Designing a minibinder against a bacterial MORN repeat protein

A surface of exposed strands and greasy side chains poses a double problem: a partner must cover the nonpolar groups while satisfying any backbone hydrogen bonds that it takes away from water. The target here, a bacterial MORN repeat protein, begins with a strongly hydrophobic stretch and has aromatic and charged residues further along. All structures, and all judgments of whether binding rose, fell or held, came from computation rather than measurement.

Target sequence: MLLPITLLVMMAIASPNLSGCIPSPNLNSRMTNSTNNSATYFGSWKSYQIPFVPEEPISQEEAEKRRSYYIGYYNSSKQLERFEKYLDAKLEWQDQYVYWDNGKLKTRSMNKADGSQIIQNFDRRGNIIK

Starting binder, 83 residues: DEMRMYELAITLQKKGDYVVVILELYRLLDGARIRVLVDRQVKRFRDKEEMRIFLHNVLDGYPGIPEETYRALDRAIEEVVAQ

In silico complex, binder last:
Amino acid sequence: MLLPITLLVMMAIASPNLSGCIPSPNLNSRMTNSTNNSATYFGSWKSYQIPFVPEEPISQEEAEKRRSYYIGYYNSSKQLERFEKYLDAKLEWQDQYVYWDNGKLKTRSMNKADGSQIIQNFDRRGNIIK
Amino acid sequence: DEMRMYELAITLQKKGDYVVVILELYRLLDGARIRVLVDRQVKRFRDKEEMRIFLHNVLDGYPGIPEETYRALDRAIEEVVAQ
């Protein structure tokens, strides 16, 4: 007989109500030297799908205080081109995306820290190609 | 900062050659007497390792998840695929 298995995870999460503190816009211009290549930091993602849909961005400083965080890189068409997970300051995996000219995902390539790789190809309608 | 209590329910169910994953996030109020569903997702996986990566990424979205929880999740994954 096949039975569902349920795991319950209890959490206490700090409200983000006042953490919208007052960063100066001028500080951002000073911080955007040549090392910034459009990296956007995230603490989580909204729902599982490929490509990942990141949650609301957080600052680099806030991300680096967490045990794990994510970095997204967007191409000139504002499409997520690379999504990386860091755990304890080490890259755990890197997910890369190539798109058709119609905006649909063409190729997804995940490289994991253990050296393994997953490659998936999609047709122009979004279906996986064998 | 105001601390809010949540409960994530991860349900795994084998359906032939795939596993259905149901994620339900509840906000807990009134000392956990009230559970308000905040988010629900249903995903299906035929590959164990893709399912594991997905579920680990879900836990990674929350602060302070102890290593024991990840180990318990891995055990649940092995148990459901062994059915």

Each mutant was made from the template, meaning the best design so far, and compared with it. The starting binder served as the first template, although it could not be placed on the target with confidence.

Judged against the template, mutating the binder's Phe45 to Leu and Glu50 to Lys conferred diminished predicted binding. The pair removed an aromatic ring from the third strand and reversed a charge in the first helix. Neither design had a reliable pose, so contacts could not explain the loss.

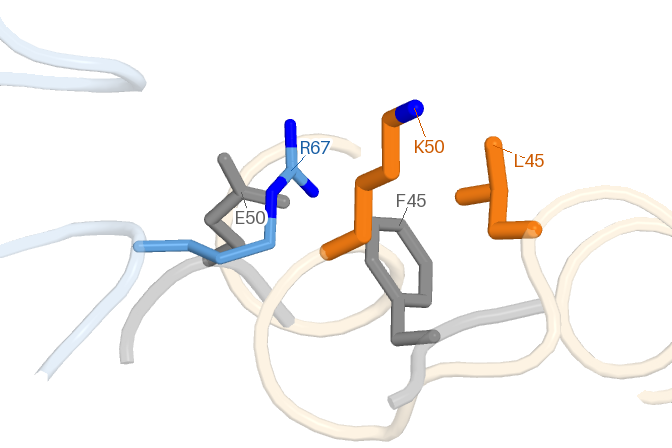
Glu50 to Lys and Phe45 to Leu with target Arg67, the old binder overlaid on the new pose; old side chains are gray, new ones orange and target residues blue. Here and below, any dashes link polar atoms that lie close in one sampled model; the discussion ignores those that don't recur across predictions.

According to the prediction, the mutant with Arg4 to Glu, Leu12 to Ala, Gln13 to Arg and Phe45 to Tyr bound worse than the template. Three mutations lay in the binder's first strand and one in its third. Placement remained uncertain, and no single mutation could be blamed.

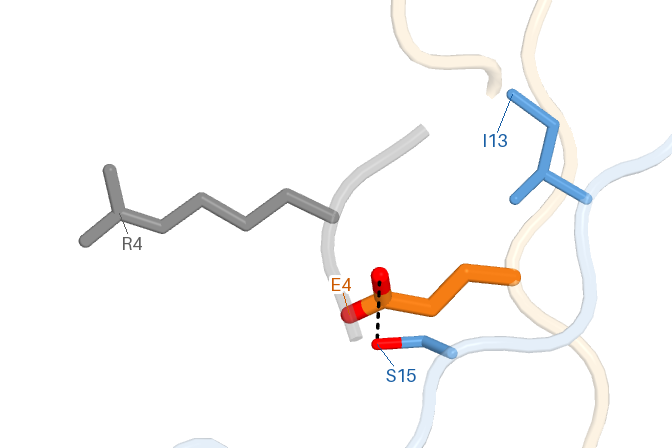
Arg4 to Glu with target Ile13 and Ser15, the old binder overlaid on the new pose.

Once Glu7 to Met was made, the predicted interaction stayed about as it was. The mutant did acquire a pose, in which this first-strand methionine lay against the target's Leu8 and Met10. A flexible, nonpolar side chain suits such neighbors, but that brought no clear gain, and the template was kept.

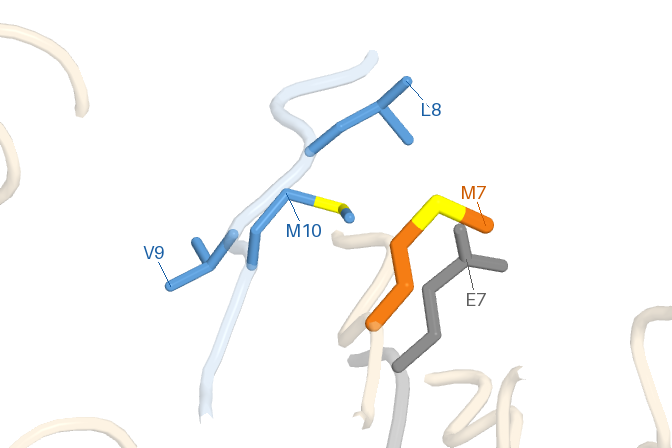
Glu7 to Met with target Leu8, Val9 and Met10.

When Phe54 to Tyr was introduced, the computed verdict was essentially no change. This mutant could also be placed, with the tyrosine in the first helix resting against the target's Trp45 and Tyr48. Aromatic rings pack well together, but phenylalanine already offered a ring, and the added hydroxyl showed no evident benefit.

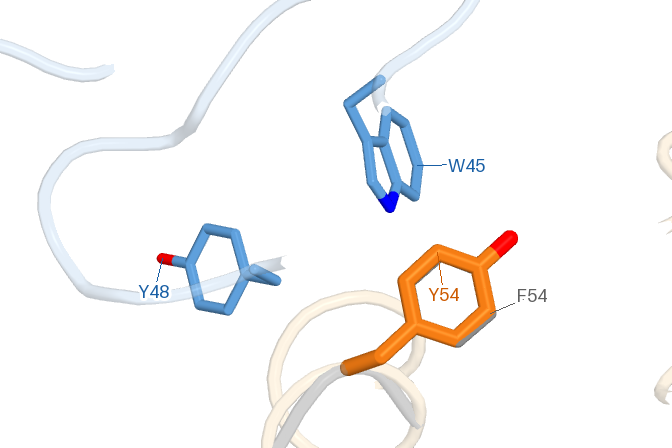
Phe54 to Tyr with target Trp45 and Tyr48, the old binder overlaid on the new pose.

The complex bearing Glu7 to Met, Lys14 to Arg, Lys43 to Phe and Asn57 to Arg was predicted to be about as tight as the template's. The pose seen with Met7 alone was not reliably recovered, leaving no contacts to interpret.

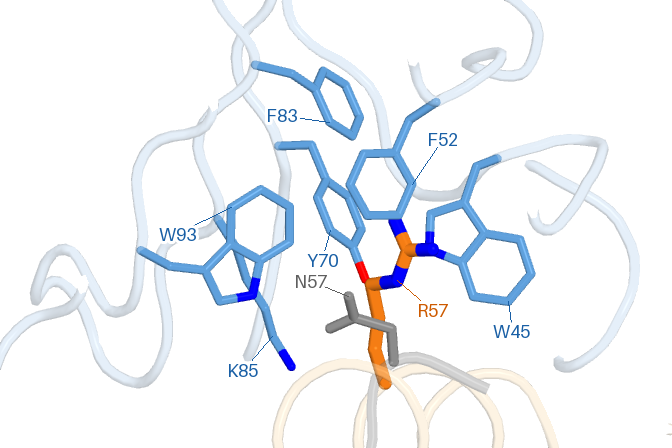
Asn57 to Arg with target Trp45, Phe52, Tyr70, Lys85 and Trp93.

Relative to the template, Glu79 to Arg conferred no appreciable change in predicted binding. Reversing this charge in the binder's second helix left its position on the target unresolved, and the starting design remained the template.

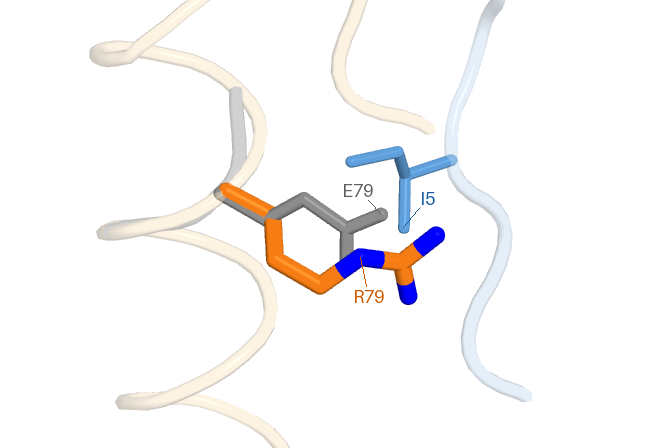
Glu79 to Arg with target Ile5, the old binder overlaid on the new pose.

According to the prediction, the Asn57 to Gly mutant bound better, and it became the template. The binder now had a defined pose, with Gly57 in the first helix just grazing the target's Trp45 and Tyr70. Glycine usually costs a helix some stability, but here the absence of a side chain may have let the helix settle close to these bulky rings.

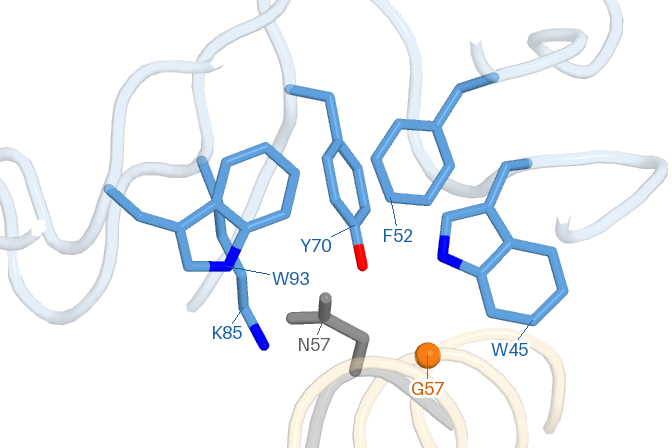
Asn57 to Gly with target Trp45, Phe52, Tyr70, Lys85 and Trp93.

Once Glu7 to Trp, Asp47 to Phe, Glu49 to Asp and Val80 to Trp were made, the modelled interaction was undermined. Trp7 retained the packing on target Leu8 and Met10, and Asp49 kept the salt bridge to target Lys112 while also packing against it. Phe47 lost a faint contact with target Ile118, and Trp80 only brushed target Ile5, which valine had packed against.

The binder's Met5 gained contact with target Met10, but its Glu79 left target Ile5 and its Gln83 lost a hydrogen bond to the backbone of target Leu3. Tryptophan may have been too large for the end of the second helix, though it was not tested alone.

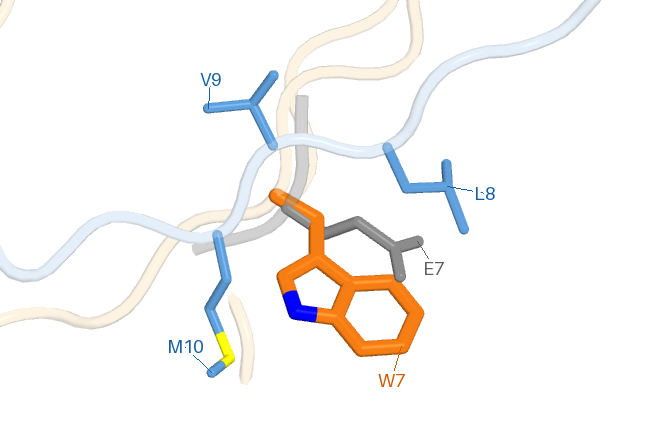
Glu7 to Trp with target Leu8, Val9 and Met10.

When Met5 to Phe was introduced, the computed verdict was little change. In the first strand, methionine had contacted target Met11 and Ala12, whereas the ring reached only Ala12. The position appeared to tolerate either hydrophobic residue, and Met5 stayed.

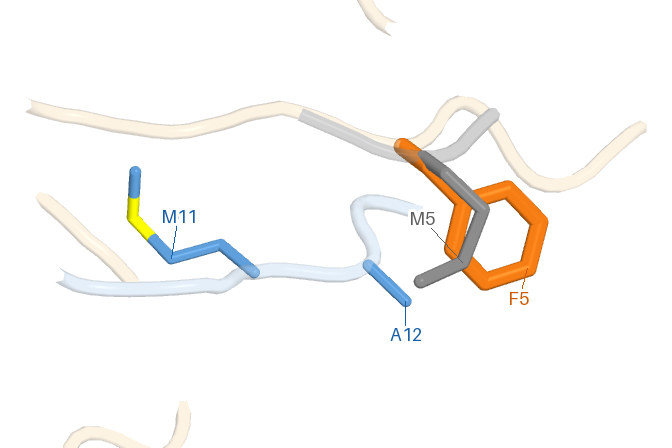
Met5 to Phe with target Met11 and Ala12.

The complex bearing Ile53 to Asp was predicted to be far looser than the template's. Isoleucine in the first helix had packed against target Trp93 and Met110, and with aspartate the binder could no longer be placed reliably. Burying a carboxylate against nonpolar side chains strips away its water without supplying a partner, a likely reason why this single mutation cost so much.

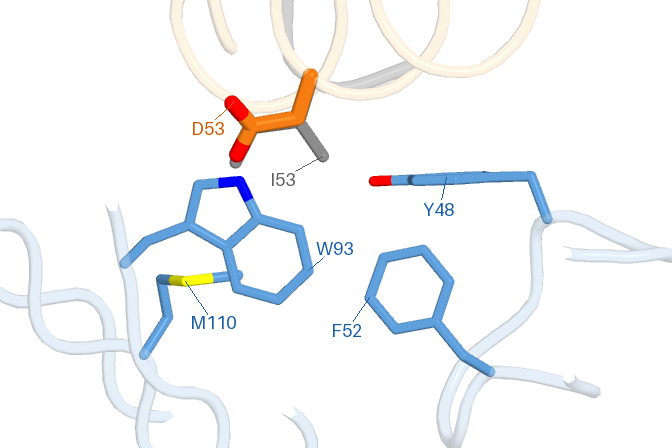
Ile53 to Asp with target Tyr48, Phe52, Trp93 and Met110, the mutant overlaid on the earlier pose.

Judged against the template, Thr11 to Gln, Gln13 to Met and Gly57 to Val together conferred diminished predicted binding. Thr11 had hydrogen-bonded to target Thr6, and Gln13 had rested on target Pro4, but the mutant had no dependable pose. Branched valine may have crowded the target rings beside position 57, although the strand mutations could also have contributed.

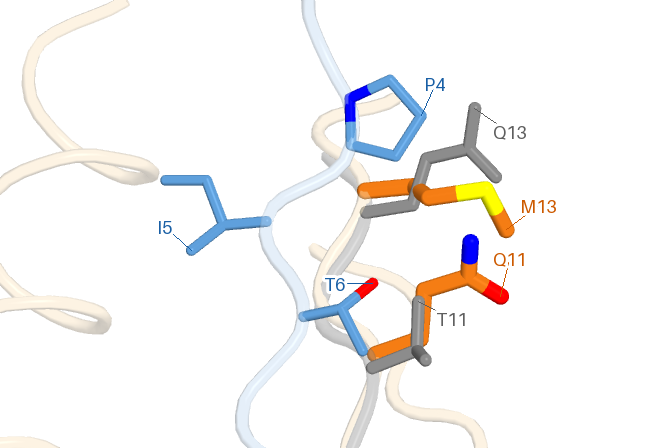
Thr11 to Gln and Gln13 to Met with target Pro4, Ile5 and Thr6.

According to the prediction, the mutant with Glu7 to Gln, Ile34 to Thr and Gly57 to Asn bound worse. Gln7 kept its contacts with target Leu8 and Met10, and position 34 had no lasting target contact in either form. Asn57 packed against target Trp45 and Trp93 and made a backbone hydrogen bond to Trp45, while the binder's Glu50 lost its hydrogen bond to target Tyr48. More contact at position 57 thus did not guarantee a better design. The result fitted a preference for glycine without isolating it.

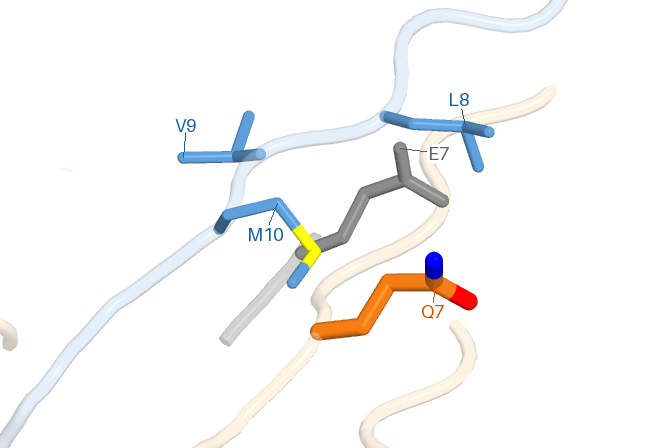
Glu7 to Gln with target Leu8, Val9 and Met10.

Once Glu2 to Lys, Thr11 to Asn and Lys14 to Glu were made, the predicted interaction was roughly preserved. Lys2 kept the main-chain hydrogen bond with target Ser15, a bond that requires no particular side chain, and Asn11 still hydrogen-bonded to target Thr6. Glu14 sat more fully against target Leu2, and the binder's Ile10 gained packing on target Leu7, but the template was not displaced.

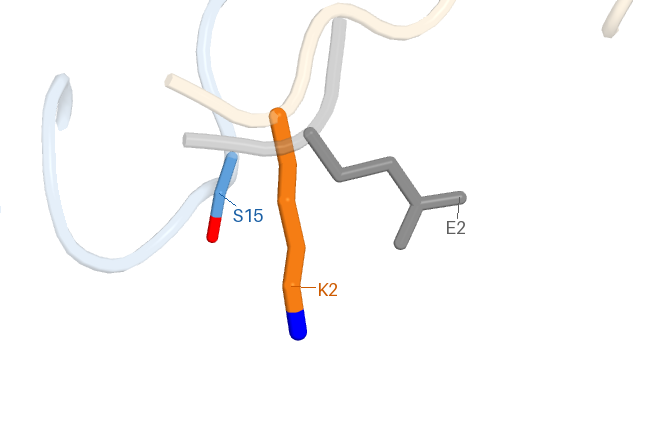
Glu2 to Lys with target Ser15.

When Glu7 to Met, Leu8 to Ile, Gln13 to Trp and Phe54 to Tyr were introduced, the computed verdict was improvement, and all four entered the template. Ile8 kept the main-chain hydrogen bond with target Val9 and added packing on target Met11. Met7 still lay on target Leu8 and Met10, Trp13 on Pro4, and Tyr54 on Trp45 and Tyr48, where the binder's Val58 now also contacted Trp45.

Isoleucine favors strands, and tryptophan offers proline a broad face, so either could have helped. Met7 and Tyr54 had each been neutral in the starting design, but their share of this gain could not be separated.

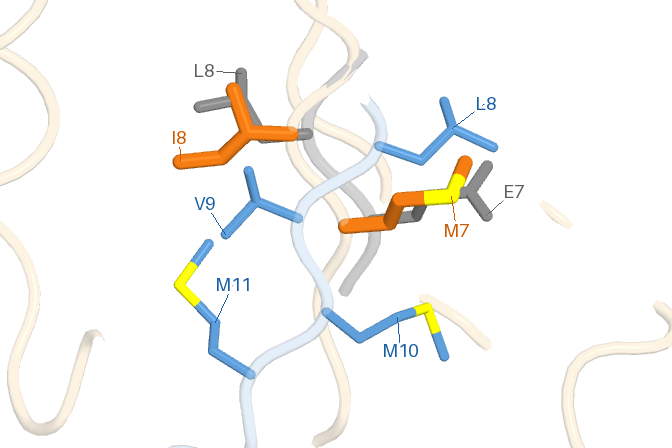
Leu8 to Ile and Glu7 to Met with target Leu8, Val9, Met10 and Met11.

The complex bearing Thr69 to Val was predicted to be much like the template's. These similarly shaped residues both packed against target Val9 from the second helix, suggesting that the hydroxyl mattered little. The mutation was not adopted at this step.

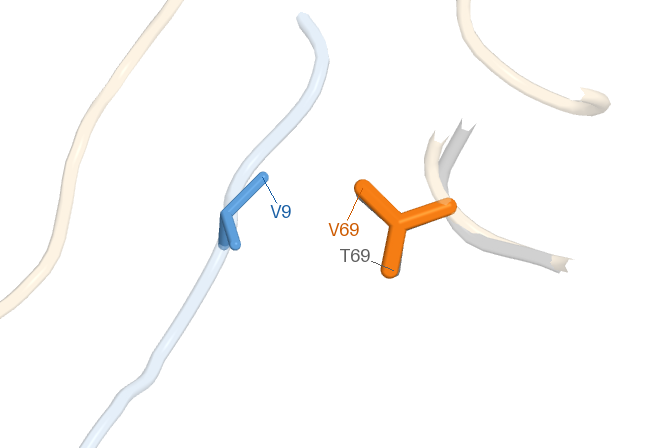
Thr69 to Val with target Val9.

Judged against the template, Val20 to Glu, Thr69 to Val and Gln83 to Arg conferred improved predicted binding, and all three were carried forward. Position 20 in the second strand stayed off the interface, and Val69 again met target Val9. The terminal Arg83 retained glutamine's packing on target Leu2 and hydrogen bond to the Leu3 backbone, and also reached Ile5. The binder's Gly57 gained a backbone hydrogen bond to target Ser44. Since Val69 alone had been neutral, arginine's longer reach was a plausible contributor, though an indirect effect of Glu20 remained possible.

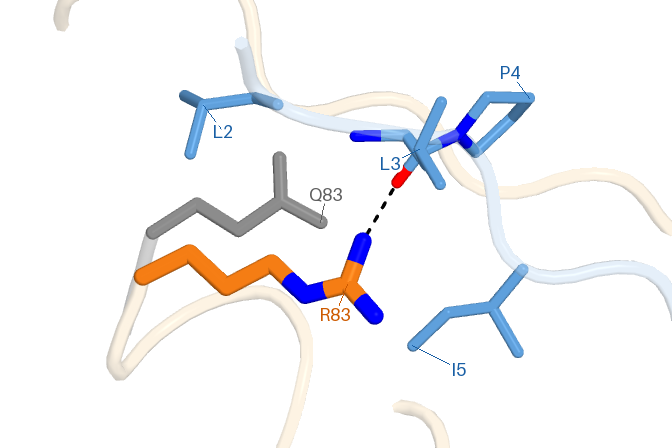
Gln83 to Arg with target Leu2, Leu3, Pro4 and Ile5.

According to the prediction, the mutant with Gln41 to Asn and Leu73 to Ala bound better, and it became the template. Position 41 in the third strand had no persistent target contact before or after. In the second helix, Leu73 had packed against target Leu7, which alanine scarcely reached. The contacts did not explain this gain.

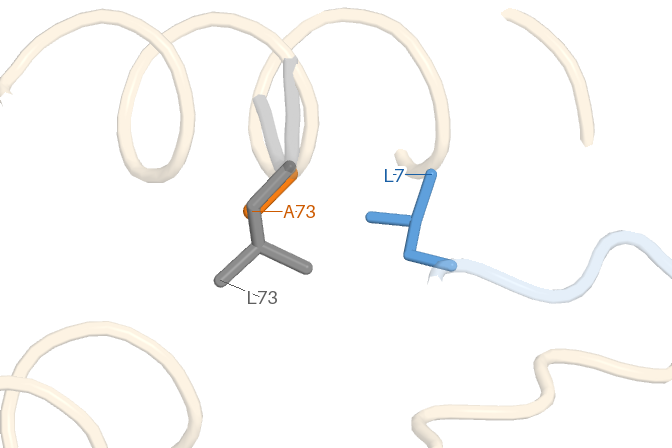
Leu73 to Ala with target Leu7.

That mutant was the best design overall, with a confidently modelled interface and far better predicted binding than the starting binder.

Final binder: DEMRMYMIAITLWKKGDYVEVILELYRLLDGARIRVLVDRNVKRFRDKEEMRIYLHGVLDGYPGIPEEVYRAADRAIEEVVAR

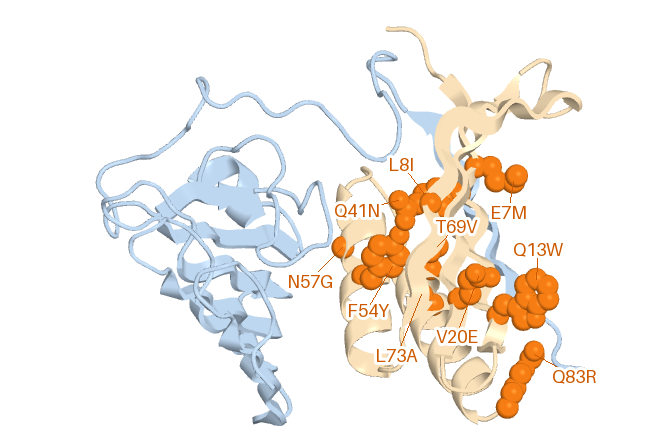
The whole final complex, with the target pale blue, the binder pale orange and side chains that differ from the start as orange spheres.

The predictions favored a binder that paired a strand with the target's hydrophobic opening stretch. Binder residues 4, 6, 8, 10 and 12 made main-chain hydrogen bonds with target Ile13, Met11, Val9, Leu7 and Ile5, respectively. Nonpolar Met5, Met7, Ile8 and Trp13 covered neighboring target side chains, while a small polar residue at position 11 served target Thr6. From the second helix, compact Val69, Ala72, Ala76 and Val80 met target Val9, Leu7 and Ile5, with Arg83 extending over the target's tip.

On the first helix, the predictions favored hydrophobic Ile53 against target Trp93, an aromatic residue at 54 against Trp45 and Tyr48, and glycine at 57. Salt bridges accompanied this packing in the final model, joining binder Asp47, Arg52, Asp60 and Glu67 to target Lys112, Glu92, Lys85 and Arg67, respectively, though none was tested in isolation. The clearest thing to avoid was a negative charge at position 53. Restoring a side chain at 57 also looked unfavorable, as did bulk at 80, although the latter rested only on a mutant with several changes.